The binder covers a surface of a bacterial mRNA interferase made up of a loop rich in valine, proline and aromatic residues, the strand that follows it, and a helix near the C-terminus. It is a 94-residue minibinder that meets this surface with four strands and nearby loops.

Target sequence: MTTPKQGDIYLVVLDPTIGTEMAKTRPGVIISNDHANKGSNRVSIVPITSSNVVKVYPFEVFLPAKSESSLTCDSKIACDQVRSIDKRRLLKKLGSVSYDTMEGIKAALRLHFAL

Starting binder sequence: MKNYVVDIEVFRYGNFVVFQLDVAEKGKNPKNPKDYVGRADVKVKDGKETIYQSEKKSVNVKEVKKVVKEIIESEEFQKLVEEAVKKVREELSQ

The predicted pose of the binder on its target:
Amino acid sequence: MTTPKQGDIYLVVLDPTIGTEMAKTRPGVIISNDHANKGSNRVSIVPITSSNVVKVYPFEVFLPAKSESSLTCDSKIACDQVRSIDKRRLLKKLGSVSYDTMEGIKAALRLHFAL
Amino acid sequence: MKNYVVDIEVFRYGNFVVFQLDVAEKGKNPKNPKDYVGRADVKVKDGKETIYQSEKKSVNVKEVKKVVKEIIESEEFQKLVEEAVKKVREELSQ
Repeated sequence: MTTPKQGDIYLVVLDPTIGTEMAKTRPGVIISNDHANKGSNRVSIVPITSSNVVKVYPFEVFLPAKSESSLTCDSKIACDQVRSIDKRRLLKKLGSVSYDTMEGIKAALRLHFAL
Repeated sequence: MKNYVVDIEVFRYGNFVVFQLDVAEKGKNPKNPKDYVGRADVKVKDGKETIYQSEKKSVNVKEVKKVVKEIIESEEFQKLVEEAVKKVREELSQ
């Protein structure tokens, strides 16, 4: 089992969830740093959606189809849906975001967390 | 002259507003996420502006930052900021 790295895209089991939390099994981006990723049973992720991709809100980052992953649809990375999860929720690596995409994620996270 | 075009959208999040500037190259569509080469989110809260930016490495980052700066410092943009602050203040005074 390989150690997840920051920027990796994994297929992630998100259920069970409550309310407006993003649910089901869907792609997510590892956002935790690699020191933490190596030393913990948990990682932090932000999930990916293919809904309403023409409107990219301030807490979201656009992810083009087949450019950085095997995803077949244009997608958005929902950086306000941060979740700490056990590594056992990670099913399959789908790719890795580019440097430019990761910089967008970091900017969206700083906005979201007021940093 | 100008190598970039910018689209501005406004989002309200309770007691703060975000002015989202999406930057595309001239001849491209800044309303289309596939064409973005940069983004600047200008958060306005309590009369204070905080800027969150990212740009693609493949563009002239200095030139993109200059275009964003010129827009943010413009009289027209600052008028939009003033109007947004006024609306937030009015709604919170209830």

Nothing here is measured in a laboratory: all structures and outcomes are computed predictions. Each mutant is made from the best design so far, initially the starting binder, and its mutations are kept only if it ranks higher.

The first mutant, P33R/Y52R, replaces a loop proline resting on target Val54, Val56 and Phe62, and a strand 4 tyrosine lying against target Arg110 and Leu111. Incorporating the pair is predicted to reduce affinity sharply. No reliable binding mode emerges, possibly because charged side chains suit these largely nonpolar patches poorly.

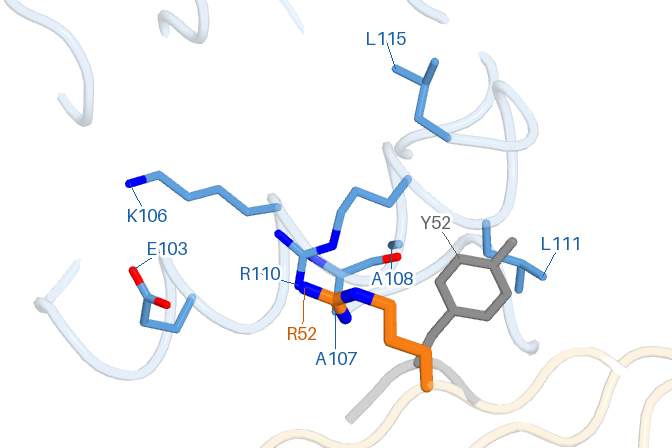
Y52R overlaid on the earlier pose, with the old side chain gray, the new one orange, and target residues including Arg110 and Leu111 blue. Each close-up shows one of several predicted models, with close polar atoms joined by dashes; a bond that most other predictions lack is treated as absent in the text.

P33V/K34Q/R39K alters the same proline, along with Lys34, which touches target Phe62 and pairs with Asp74, and Arg39, which hydrogen-bonds to the target backbone at Val56, Tyr57 and Glu60. Predicted binding goes down steeply. The binder cannot be placed with confidence, though glutamine lacks the charge for a salt bridge and lysine lacks arginine's broad hydrogen-bonding group.

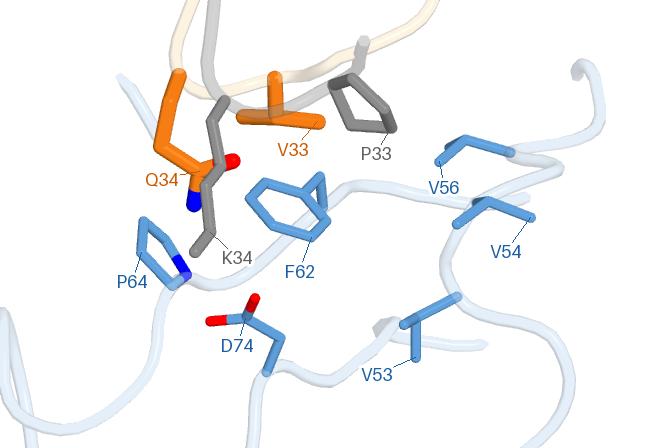
P33V/K34Q overlaid on the earlier pose, near target Val54, Val56, Phe62 and Asp74.

P33T/K34Q/D41T changes the same loop pair plus Asp41, which sits on strand 3 against target Pro58 and Leu111. This mutant greatly weakens modelled binding. Its contacts are uncertain, but losing proline may loosen the binder's loop.

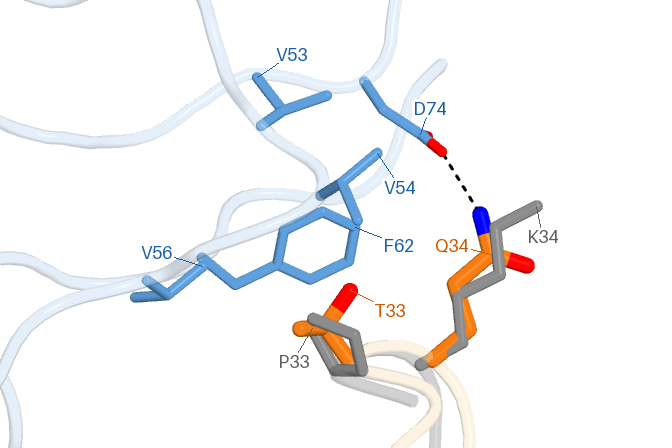
P33T/K34Q beside target Val54, Val56, Phe62 and Asp74.

In Y13R/K31Q, the mutations fall on a strand 1 tyrosine touching target Pro58 and Phe59, and a loop lysine that grazes target Val54. The computed outcome is a large decline, with no dependable pose. Arginine may be a poor substitute for an aromatic ring against the target's rings.

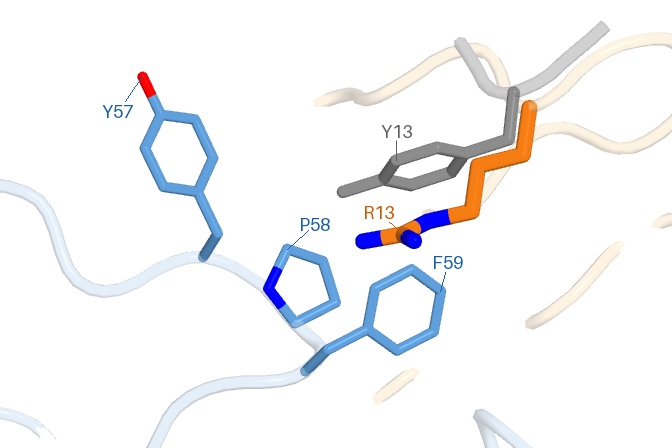
Y13R overlaid on the earlier pose, near target Tyr57, Pro58 and Phe59.

K34R/Y52Q exchanges the lysine paired with target Asp74 and the tyrosine covering target Arg110 and Leu111. When it is introduced, predicted binding declines sharply. Binder Arg34 keeps the salt bridge, but Gln52 rests only on target Ala107, and other contacts go, including binder Arg39's bond to target Tyr57. Loss of the ring against the helix is the likelier cause.

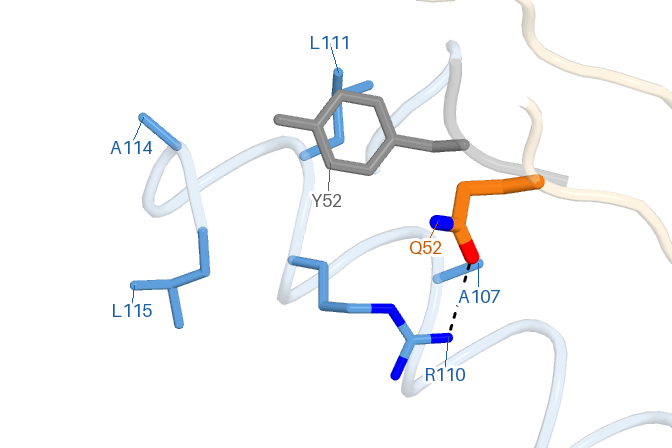
Y52Q beside target Ala107, Arg110 and Leu111.

K34Q/R39K/D41F replaces the partner of target Asp74, the backbone-binding arginine, and the aspartate on target Pro58 and Leu111. The set is predicted to fall far short of the best design so far. No trustworthy structure results, so crowding by phenylalanine and lost polar contacts are only possibilities.

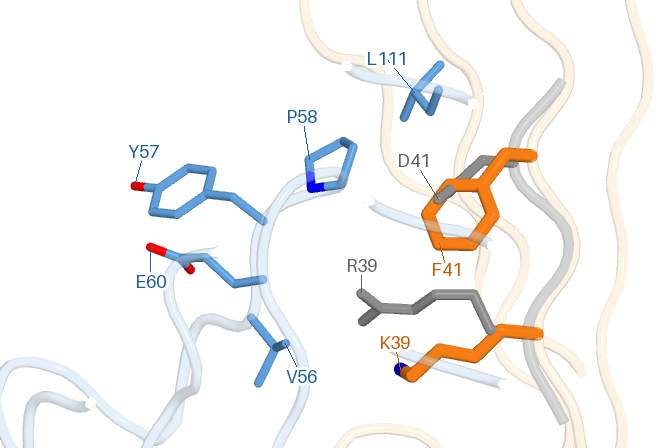
R39K/D41F overlaid on the earlier pose, near target Val56, Pro58 and Leu111.

F16L/S54G changes a strand 2 phenylalanine with no consistent target contact and a strand 4 serine that brushes target Glu103, Gly104 and Ala107. Incorporating it is expected to cut affinity heavily, and the pose becomes uncertain. The old contacts do not explain this, although glycine could destabilize the strand.

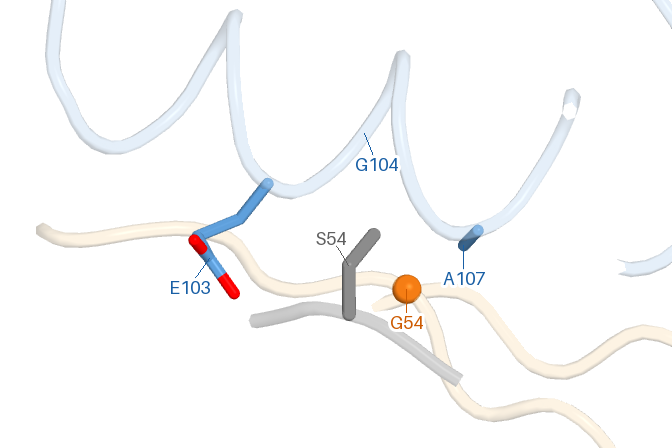
S54G overlaid on the earlier pose, near target Glu103, Gly104 and Ala107.

R39H/D41I/K57F alters the strand 3 residues on target Val56 and Pro58, and a loop lysine that lies on target Tyr99 and bonds through its backbone to Asp100. Computed binding drops a long way, leaving no credible placement. Histidine may be too short to reach the target backbone, but its effect is not isolated.

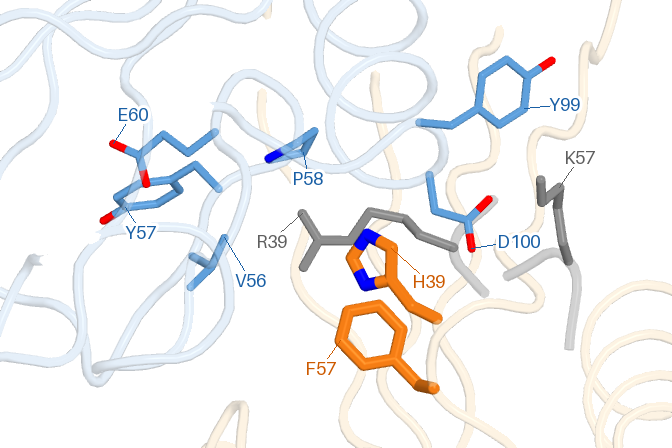
R39H/K57F with target Val56, Tyr57, Glu60, Tyr99 and Asp100.

K43H/Q53S/K56E replaces lysines resting on target Leu111 and Asp100, respectively, and a glutamine skimming target Ala107 and Arg110. The mutant strongly reduces predicted binding. Its arrangement is unresolved, though repulsion between binder Glu56 and target Asp100 could contribute.

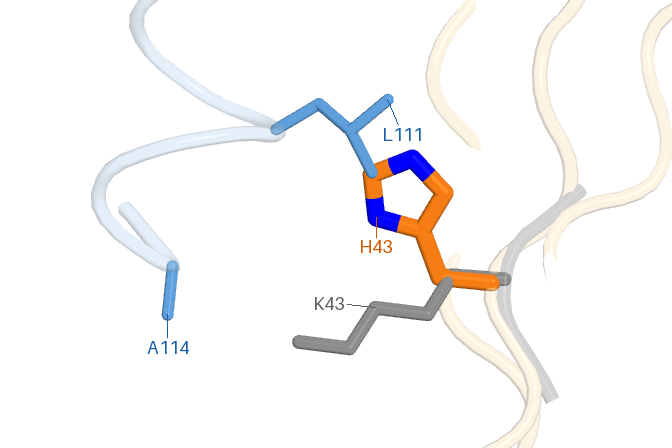
K43H overlaid on the earlier pose, near target Leu111 and Ala114.

K34R/D41N changes the lysine at target Phe62 and Asp74 and the aspartate at target Pro58 and Leu111. The outcome for modelled binding is an improvement, and both mutations are carried forward. Binder Arg34 retains the lysine's contacts, while Asn41 keeps its packing and adds a hydrogen bond to the backbone of target Pro58. A neutral amide can donate to a carbonyl where a carboxylate cannot, which plausibly explains the gain, although neither mutation is tested alone.

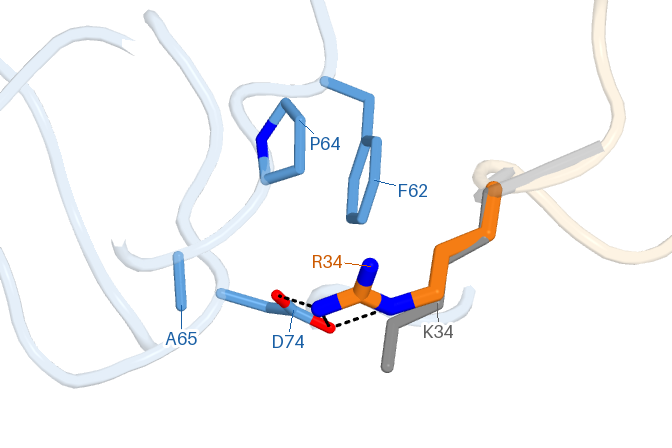
K34R beside target Phe62 and Asp74.

Q53Y/E55R replaces strand 4 residues in light contact with the target helix, the first at Ala107 and Arg110, the second at Asp100. When it enters the best design so far, predicted binding declines steeply. Binder Arg55 gains a salt bridge to target Asp100, but Ser54, Lys56 and Lys57 of the binder lose their packing on the helix, which may outweigh it.

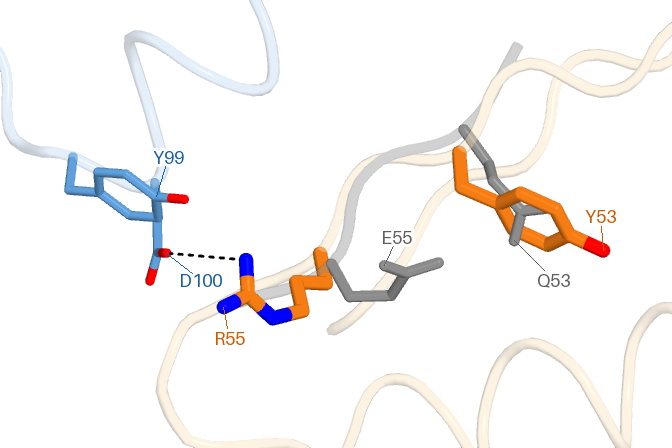
Q53Y/E55R with target Tyr99 and Asp100.

R39T/Q53E/K57R changes the arginine bonded to target Val56 and Tyr57, the glutamine near target Ala107, and the lysine on target Tyr99. In the prediction, it underperforms by a wide margin. Binder Arg57 adds a salt bridge to target Asp100, but Thr39 makes no lasting contact and binder Asn41 loses its hydrogen bond. A weaker hold on the target loop probably dominates.

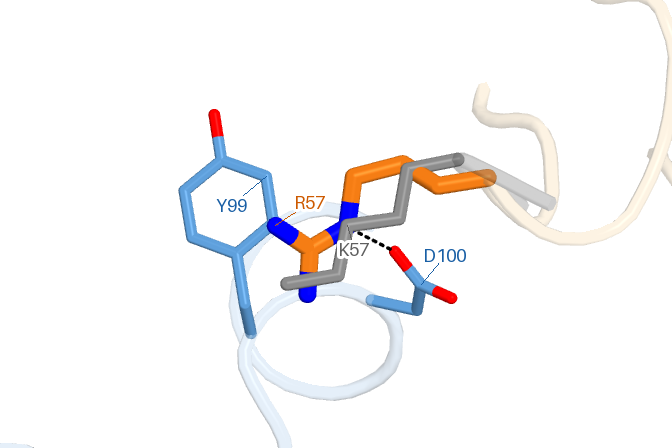
K57R beside target Tyr99 and Asp100.

R34Q/R39K replaces the arginines that engage target Asp74 and the Val56–Tyr57 backbone. Incorporating it is predicted to lower affinity greatly. Binder Gln34 stays on target Phe62 but trades the salt bridge for a hydrogen bond, and binder Lys39 only brushes the target loop. Either loss could be responsible.

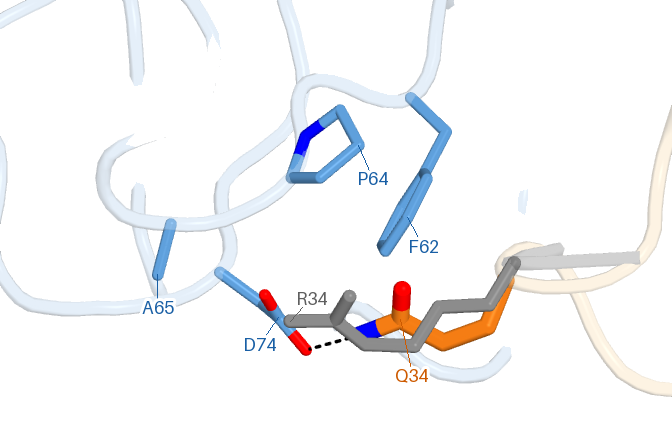
R34Q beside target Phe62 and Asp74.

Q20L/P33L changes a strand 2 glutamine now bonded to the backbone of target Val56, and the proline on target Val54, Val56 and Phe62. Expected binding goes down sharply, with no reliable pose. Leucine's side chain offers neither the hydrogen bond nor proline's rigidity, and both may matter.

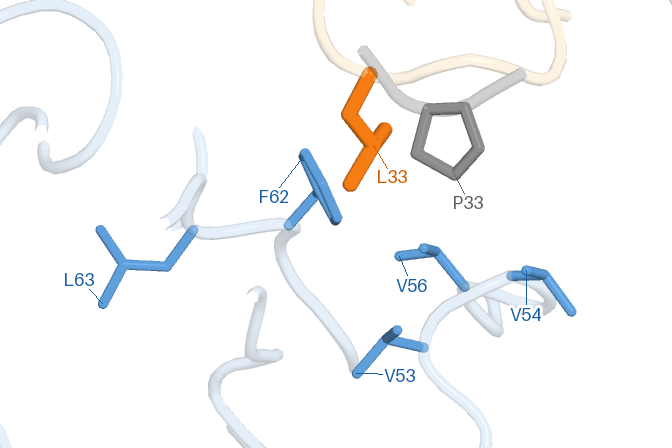
P33L overlaid on the earlier pose, near target Val54, Val56 and Phe62.

F11V/Y13F/Q20N alters a strand 1 phenylalanine spanning target Lys55, Tyr57 and Pro58, the tyrosine on target Pro58 and Phe59, and the same glutamine. The mutant markedly reduces computed binding. Phe13 keeps the tyrosine's contacts, but Val11 misses target Lys55, and neither Asn20 nor Asn41 of the binder bonds to the target backbone. The shorter side chains at 11 and 20 seem to lack reach.

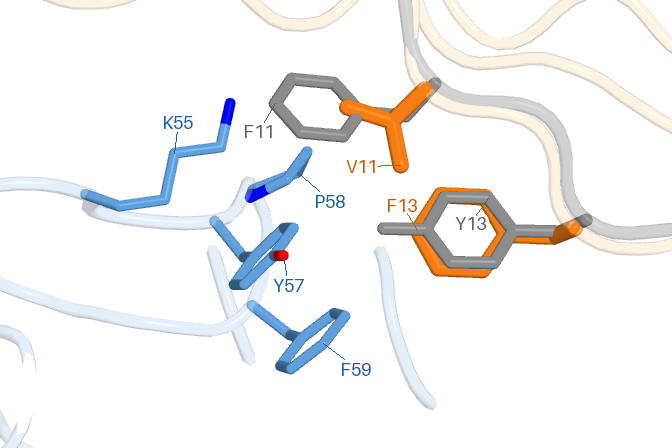
F11V/Y13F beside target Lys55, Tyr57, Pro58 and Phe59.

E9K/F11I/R39Q changes the strand 1 glutamate paired with target Lys55, that phenylalanine, and the backbone-binding arginine. The predicted outcome is a large decline. In the binder, Lys9 and Gln39 make no stable contact, Asn41 loses its hydrogen bond, and Ile11 reaches only target Tyr57 and Pro58. These losses probably combine to loosen the hold on the target loop.

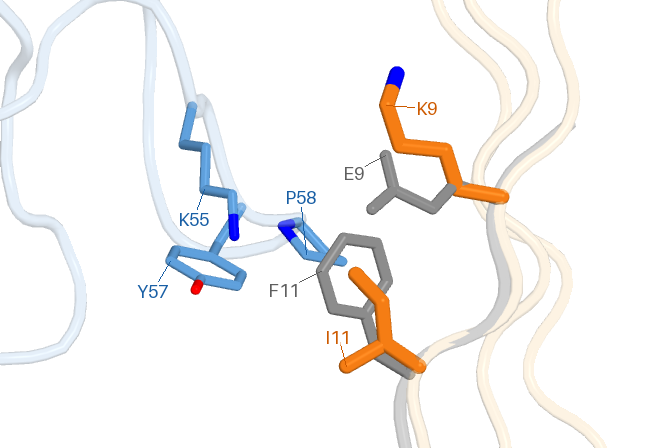
E9K/F11I beside target Lys55, Tyr57 and Pro58.

S54K/K56R replaces the serine now resting on target Glu103 and the lysine on target Asp100. When it is introduced, modelled binding declines, though less severely than with the previous mutant. Lys54 forms a salt bridge to target Asp100, but Arg56 hardly reaches that residue and binder Asn41 loses its hydrogen bond. The new ion pair apparently fails to compensate.

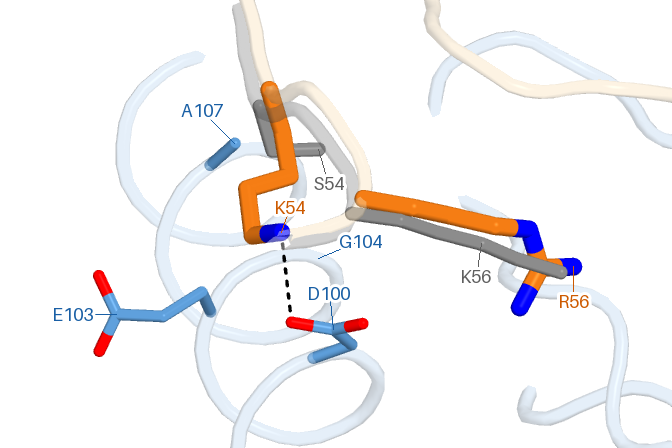
S54K/K56R beside target Asp100 and Glu103.

Y36R/E55Q/K57R changes a loop tyrosine without consistent target contact, the glutamate near target Asp100, and the lysine on target Tyr99. The set is predicted to outperform the best design so far and is kept. Arg57 preserves the lysine's contacts and adds a salt bridge to target Asp100, which Gln55 only grazes, while Arg36 lightly touches target Val54 and Val56. Better charge matching around Asp100 is a plausible reason, though no mutation is isolated. Unlike the earlier K57R mutant, this one retains binder Arg39.

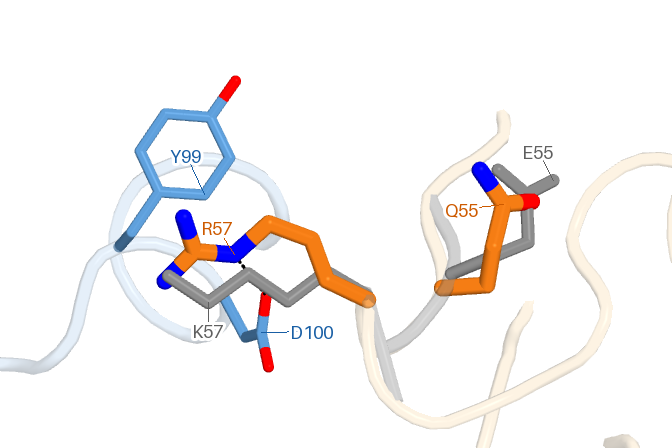
E55Q/K57R beside target Tyr99 and Asp100.

The best design overall carries K34R/Y36R/D41N/E55Q/K57R. It ranks far above the starting binder, and its interface is predicted with confidence.

Final binder sequence: MKNYVVDIEVFRYGNFVVFQLDVAEKGKNPKNPRDRVGRANVKVKDGKETIYQSQKRSVNVKEVKKVVKEIIESEEFQKLVEEAVKKVREELSQ

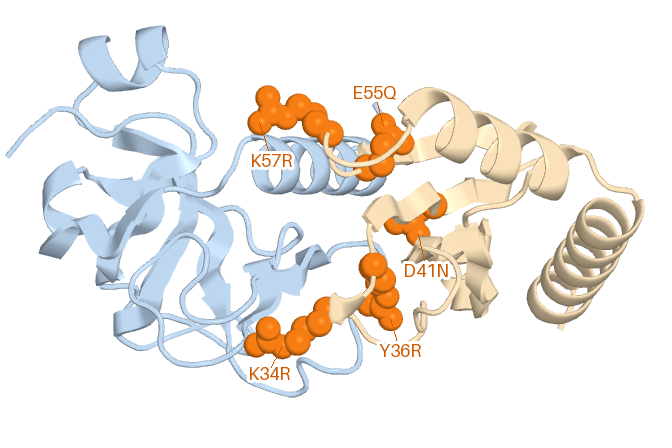
The final complex, with the target pale blue, the binder pale orange, and side chains that differ from the start as orange spheres.

The predictions favor a binder that holds the target's Val54–Phe59 loop through both packing and backbone hydrogen bonds. On the binder, this means aromatic rings at 11 and 13, valine at 18, proline at 33, and donors with enough reach: Gln20, Arg39 and Asn41. Complementary charges flank this core, with binder Glu9 facing target Lys55 and a basic residue at 34 facing target Asp74. Along the target helix, they favor binder Lys43 and Tyr52 on Leu111, and a neutral residue at 55 with Arg57 near Asp100.

They disfavor replacing binder Pro33, Arg39 or Tyr52, shortening the side chains at 11 and 20, and gaining a salt bridge to target Asp100 at the expense of existing contacts. Because every mutant combines several mutations, these preferences at single positions remain inferences.